The target is osmotically inducible protein C from Marinitoga, or possibly one domain of it. The site lies near the C-terminal end of this chain, where a helix runs beside a strand.

Target sequence: MEIELKNTTGMQFVSKTPSGHDVIIDASPEVGGTGSGPRALELFLLGIGGCTGIDVAMILKKMKVDYKDLRVKLETERKENHPRAFTKIHIKYYFKGNNLPIEKLERAVKLSQEKYCSASATVKGVAEVTYEIIVEEE

Starting design, a 75-residue minibinder: SARIRARLAQIREDLAARVERYRRGEPGYWTMERNEQGKRRATFVSGDRPATLAEIRSNLAFDLRDLAEEIRRLQ

All structures and outcomes here are computed, and none is measured in a lab. The site's helix carries Ile102, Glu103, Glu106 and Lys110, and its strand includes Thr130 to Glu137. Below, residues numbered 99 or higher are the target's and the rest are the binder's. Each variant is built on the current lead, initially the starting design.

## Variant 1

Problem: Binder Phe44 rests against target Glu106, Lys110, Tyr131 and Ile133, while Ser46 hydrogen-bonds to Tyr131. Does the Phe44Lys+Ser46Leu variant lose predicted affinity?

Solution: Yes, a great deal, and no reliable complex emerges. Losing the ring's packing or the serine's hydroxyl could be responsible.

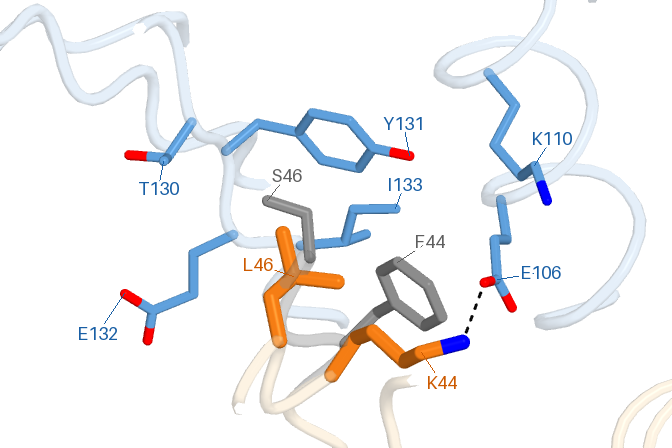
Phe44Lys+Ser46Leu near target Glu106, Lys110, Tyr131 and Ile133, with old side chains gray, new ones orange and target residues blue. These views use one predicted model apiece and draw its polar contacts as dashes; the description keeps to bonds found in a majority of the models.

## Variant 2

Problem: Gln10, in the binder's first helix, touches target Pro101. Weaker or stronger: the binder with Gln10Met?

Solution: Neither; predicted binding is about the same, and the swap is not kept. Methionine leans on Asn99 instead, apparently trading one loop contact for another.

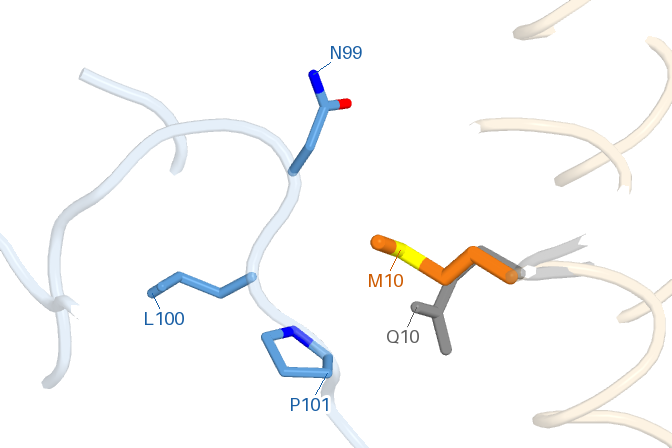
Gln10Met beside target Asn99, Leu100 and Pro101.

## Variant 3

Problem: Binder loop residue Glu26 forms a salt bridge with target Lys110, and Arg41, on the second strand, forms one with Glu136. Will the target be bound less tightly after Glu26Arg+Arg41Ser?

Solution: Yes, far less tightly in the prediction, which cannot place the binder with confidence. Neither bridge can survive, and Arg26 may repel Lys110.

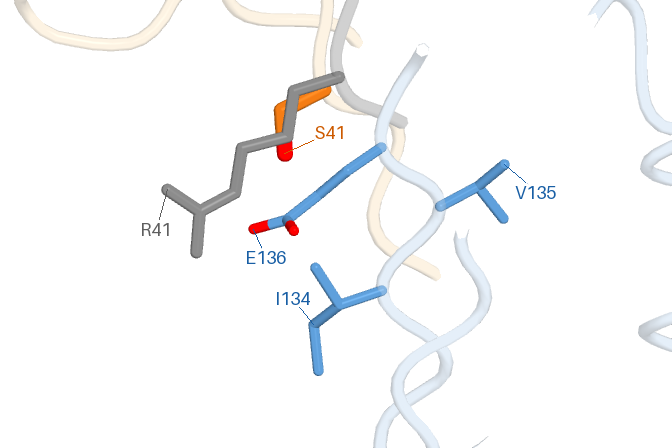
Arg41Ser beside target Ile134, Val135 and Glu136.

## Variant 4

Problem: Binder Glu26 pairs with Lys110, while Val45, on the second strand, only grazes Tyr131 and Glu132. In what direction, if any, would Glu26Val+Val45Met move binding?

Solution: Downward, as modelled. Met45 settles against Glu132, but Val26 hardly reaches Lys110. The added packing probably fails to repay the lost salt bridge.

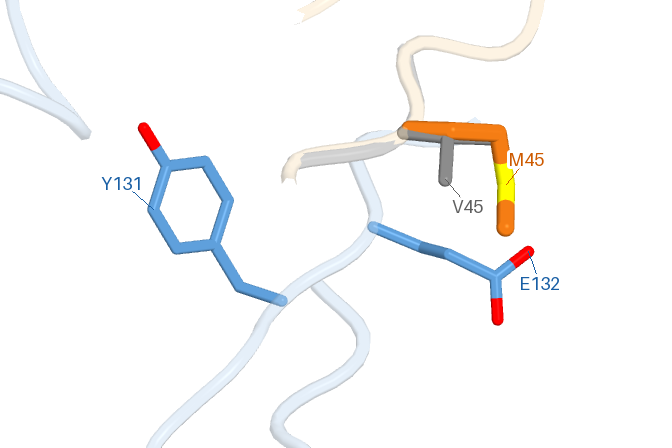
Val45Met beside target Tyr131 and Glu132.

## Variant 5

Problem: Binder Arg41 lies along Ile134 as it bridges to Glu136, and Val45 makes little contact. How does Arg41Ser+Val45Asn rate as a modification?

Solution: Harmful to predicted binding, most likely. Ser41 loses both interactions, and Asn45 stays peripheral. Elsewhere, Trp30 stops packing against Glu106 and Arg40 loses a hydrogen bond to Glu137. Serine seems too short, though asparagine may also suit the strand poorly.

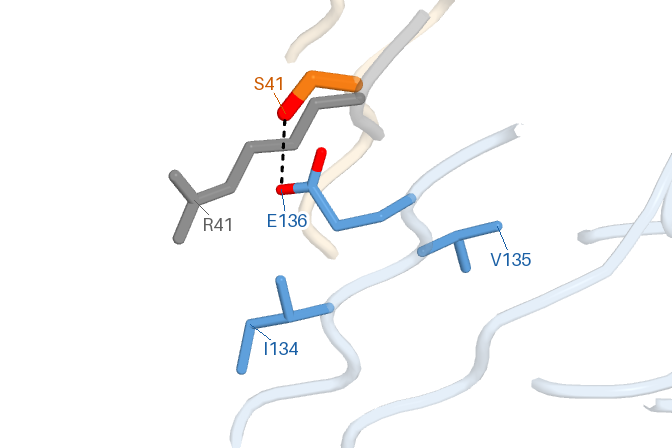
Arg41Ser with target Ile134, Val135 and Glu136.

## Variant 6

Problem: Trp30, on the binder's first strand, covers Ile102, Glu106, Ile133 and Val135; Phe44 shares Glu106 and Ile133. Is the Trp30His+Phe44Leu variant predicted to bind more strongly?

Solution: No, it appears to bind far more weakly, with no dependable placement. The smaller side chains probably underfill the space between the target's helix and strand.

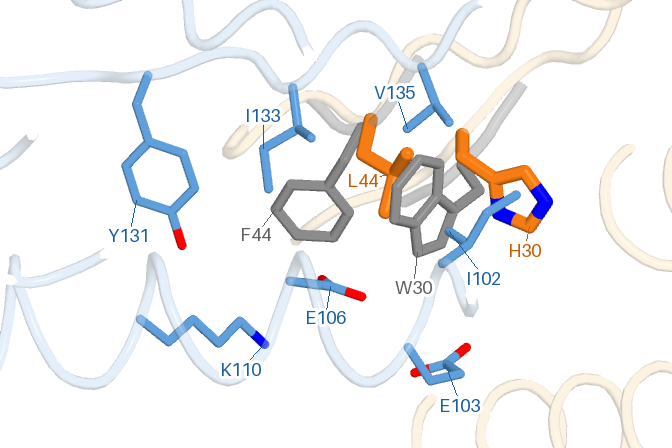
Trp30His+Phe44Leu among target Ile102, Glu106, Tyr131, Ile133 and Val135.

## Variant 7

Problem: Binder Gln10 touches Pro101, and the Phe44 ring reaches Lys110. Does the Gln10Arg+Phe44Tyr variant lose affinity?

Solution: No, predicted affinity is roughly preserved, and the current lead stays. Arg10 still touches Pro101, while Tyr44 keeps the ring's contacts and adds a hydrogen bond to Lys110. Tyrosine likely fits because it retains phenylalanine's shape, with a polar partner for its hydroxyl.

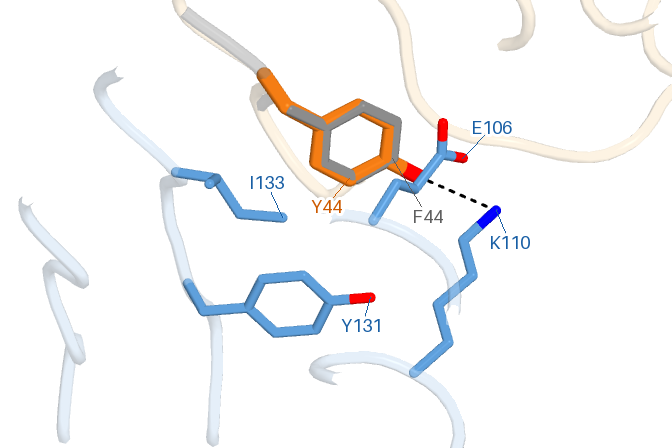
Phe44Tyr among target Glu106, Lys110, Tyr131 and Ile133.

## Variant 8

Problem: Met32, on the binder's first strand, brushes Ile102, and Phe44 sits between the target's helix and strand. Weaker or stronger: the binder with Met32Trp+Phe44Trp?

Solution: Much weaker, by prediction, and its position becomes uncertain. Tryptophan may be too bulky at either place; the pair does not reveal which.

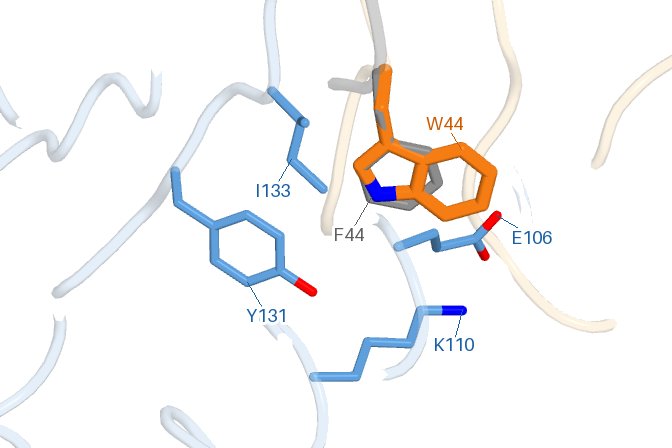
Phe44Trp among target Glu106, Lys110, Tyr131 and Ile133.

## Variant 9

Problem: Asp14, in the binder's first helix, lies against the like-charged Glu103, and loop residue Ser46 bonds to the Tyr131 backbone. Will the target be bound less tightly after Asp14Lys+Ser46Asn?

Solution: Yes, less tightly as computed, with no trustworthy structure. Lysine should complement Glu103, so perhaps asparagine cannot replace the compact serine, or Asp14 is useful despite its charge.

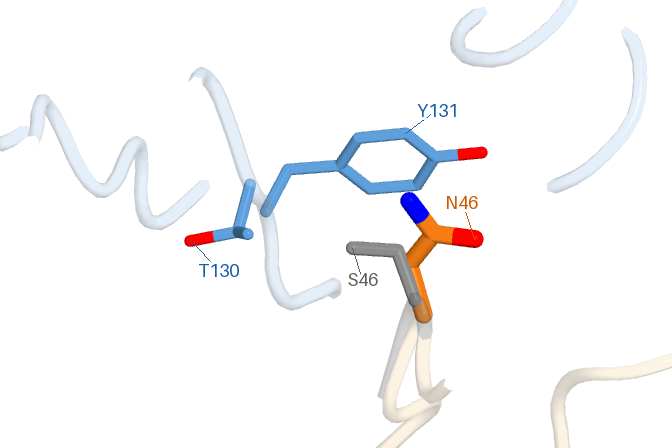
Ser46Asn beside target Thr130 and Tyr131.

## Variant 10

Problem: Binder Trp30 covers a hydrophobic patch and hydrogen-bonds to Glu106. In what direction, if any, would Trp30Leu move binding?

Solution: Downward in the prediction, which finds no convincing arrangement. Leucine is hydrophobic but lacks the broad ring and its hydrogen-bond donor, either of which may matter.

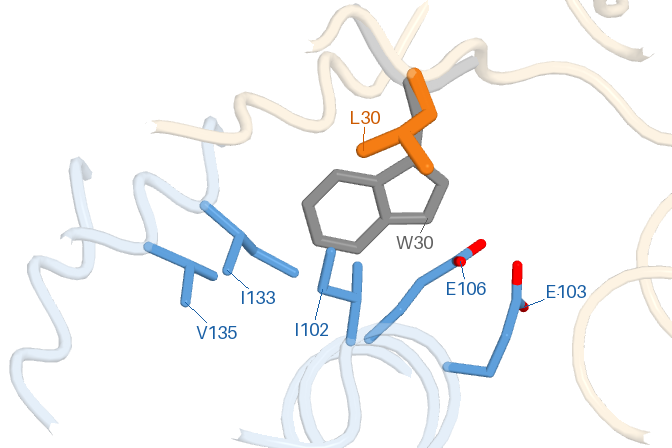
Trp30Leu among target Ile102, Glu106, Ile133 and Val135.

## Variant 11

Problem: Binder Arg41 pairs with Glu136, and Val45 sits near Glu132. How does Arg41Glu+Val45Glu rate as a modification?

Solution: Very harmful to predicted binding, most likely, and no firm placement results. Both new carboxylates would face target glutamates, so repulsion plausibly compounds the lost salt bridge.

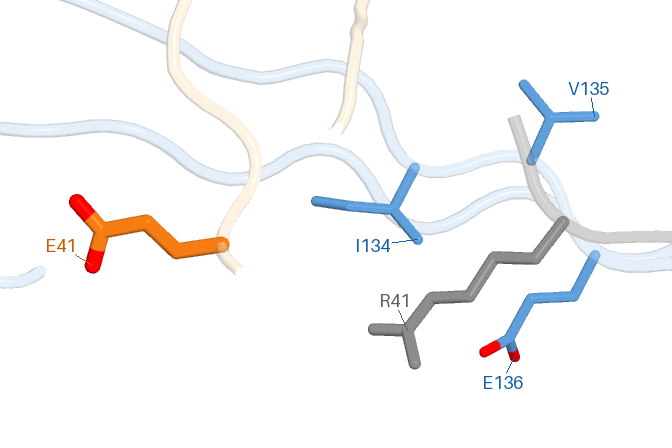
Arg41Glu, laid onto the earlier design's pose, beside target Ile134, Val135 and Glu136.

## Variant 12

Problem: On the binder's second strand, Arg40 touches Glu137 and pairs with its backbone, while Thr43 skims Glu132, Ile133 and Ile134. Is the Arg40His+Thr43Ile variant predicted to bind more strongly?

Solution: No, it appears to bind more weakly. His40 still bonds to Glu137, and Ile43 gains packing against Ile134, so the contacts do not explain the decline.

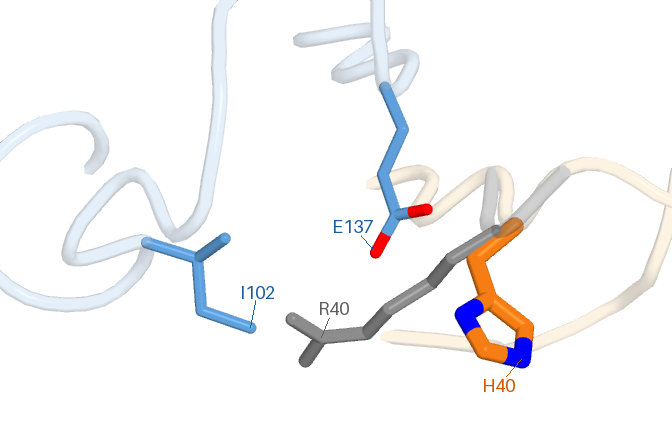
Arg40His with target Ile102 and Glu137.

## Variant 13

Problem: Binder loop residue Pro27 just reaches Lys110; Ala42 nestles against Ile102 and pairs with the Val135 backbone. Does the Pro27Ile+Ala42Ser variant lose affinity?

Solution: Yes, predicted affinity falls steeply, leaving the complex ill defined. A hydroxyl may be unwelcome against Ile102, or the loop may need proline's rigidity.

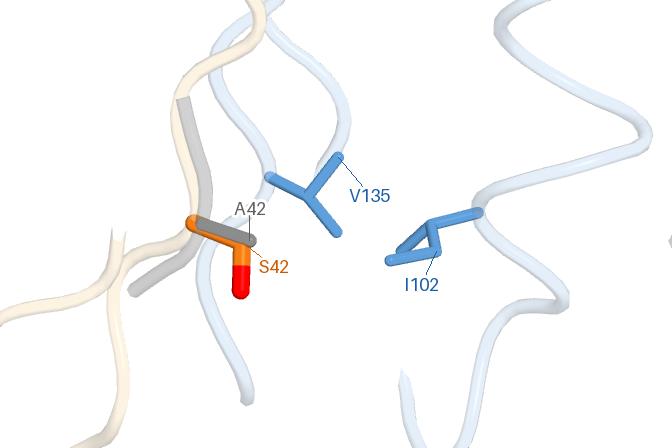
Ala42Ser beside target Ile102 and Val135.

## Variant 14

Problem: Binder Trp30 spans Ile102, Ile133 and Val135. Weaker or stronger: the binder with Trp30Met?

Solution: Weaker, as predicted without a settled pose. As with leucine, a smaller hydrophobic side chain seems unable to stand in for the flat indole ring.

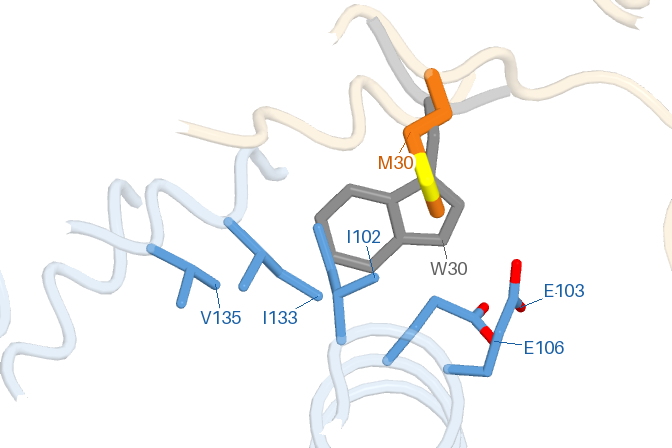
Trp30Met among target Ile102, Glu106, Ile133 and Val135.

## Variant 15

Problem: Binder Phe44 contacts Glu106 and Lys110 on the helix and Tyr131 and Ile133 on the strand. Will the target be bound less tightly after Phe44Ser?

Solution: Yes, far less tightly as modelled, with no clear binding mode. Serine could still make the backbone bond to Ile133, so this lone swap points to the ring itself.

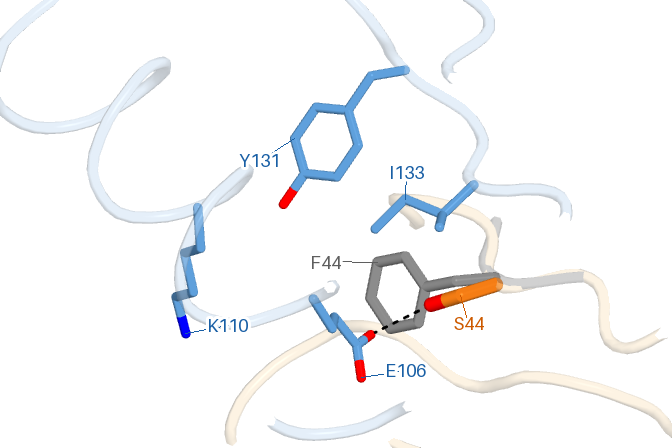
Phe44Ser among target Glu106, Lys110, Tyr131 and Ile133.

## Variant 16

Problem: Binder Glu26 attracts Lys110 but also lies near the like-charged Glu106. In what direction, if any, would Glu26Ala move binding?

Solution: Downward, by computation, and the binder's placement is doubtful. The salt bridge apparently outweighs the repulsion, consistent with both earlier variants that remove Glu26.

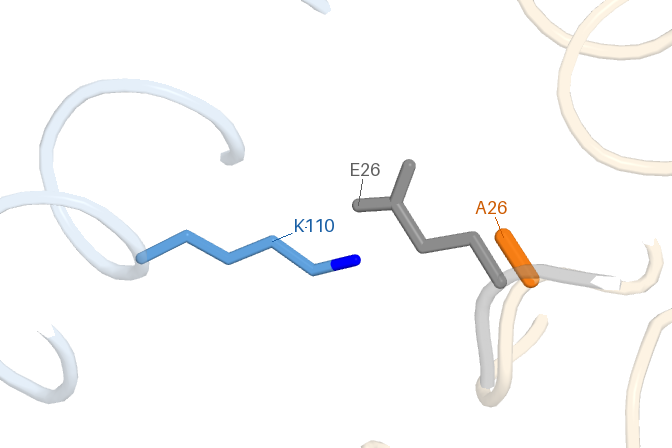
Glu26Ala beside target Lys110.

## Variant 17

Problem: Leu15, in the binder's first helix, has no lasting target contact, and Val45 grazes Tyr131 and Glu132. How does Leu15Thr+Val45Ile rate as a modification?

Solution: Beneficial to predicted binding, most likely, and this becomes the current lead. Neither new residue gains contacts, but Trp30 now touches and hydrogen-bonds to Glu103. Three like-charge encounters also vanish: Asp14 with Glu103, Arg21 with Lys110, and Glu26 with Glu106. The binder may sit a little differently, though neither swap can be credited alone.

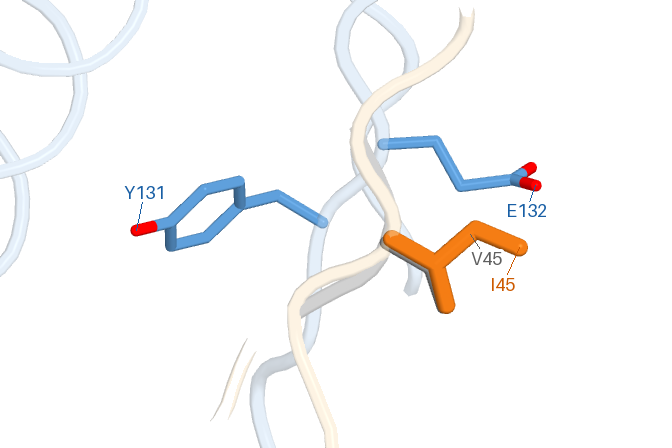
Val45Ile beside target Tyr131 and Glu132.

## Variant 18

Problem: In the current lead, binder Phe44 presses against Glu106, Tyr131 and Ile133. Is the Phe44Thr variant predicted to bind more strongly?

Solution: No, it appears to bind far more weakly, without a credible pose, and the swap is dropped. Threonine suits strands but, like serine, probably leaves the ring's space empty.

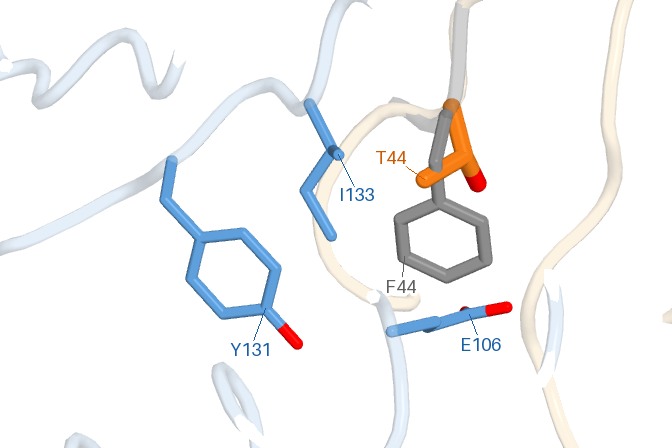
Phe44Thr among target Glu106, Tyr131 and Ile133.

## Variant 19

Problem: Arg18, in the binder's first helix, forms a salt bridge with Glu103. Does the Arg18Ala variant lose affinity?

Solution: No, it gains a great deal of predicted affinity and becomes the current lead. Ala18 scarcely meets Glu103, but Ala6 and Arg7 now hydrogen-bond to target Asn99, and Gln10 rests against it. Trp30 loses its packing against Glu103, and Arg40 its backbone pairing with Glu137. Removing the long arginine may let the helix settle toward the target's loop, while Arg21 still pairs with Glu103.

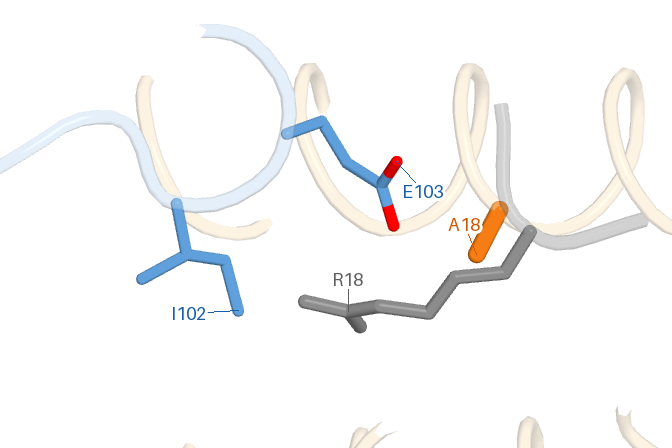
Arg18Ala beside target Ile102 and Glu103.

## The resulting design

The best design overall carries Leu15Thr+Arg18Ala+Val45Ile. It is predicted to bind far better than the start, through a confidently modelled interface.

Final sequence: SARIRARLAQIREDTAAAVERYRRGEPGYWTMERNEQGKRRATFISGDRPATLAEIRSNLAFDLRDLAEEIRRLQ

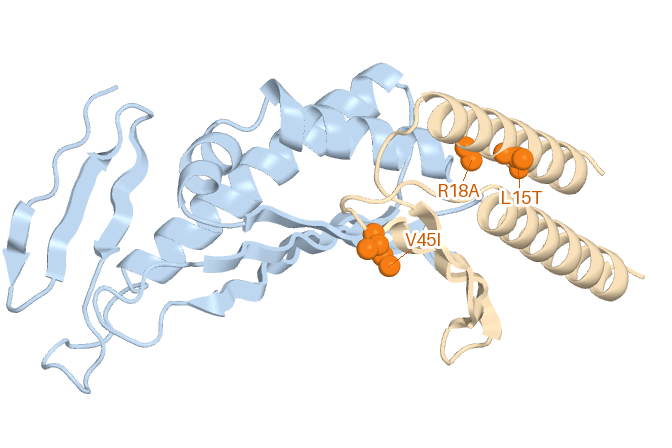
The final complex, with the target pale blue, the binder pale orange and the Leu15Thr+Arg18Ala+Val45Ile side chains as orange spheres.

## What this target wants

The predictions favor a binder strand that pairs with the target's, joining the backbones of Ala42, Phe44 and Ser46 to Val135, Ile133 and Tyr131. Two aromatic side chains then span the target's helix and strand: tryptophan at binder position 30 and phenylalanine at 44, where tyrosine also appears tolerated.

Around this core they favor complementary charges, with binder Glu26 facing Lys110, Arg41 facing Glu136, and Arg21 facing Glu103 and Glu106. Not every salt bridge helps, since alanine is preferred to arginine at 18, with the first helix then reaching Asn99. Thr15 and Ile45 are supported only as a pair.

The predictions argue against smaller side chains at 30 or 44 and against removing the charge at 26. On the less direct evidence of paired swaps, also avoid tryptophan at 32 and 44, acids facing the target strand's glutamates, a short side chain at 41, a polar one at 42 and larger ones at 46.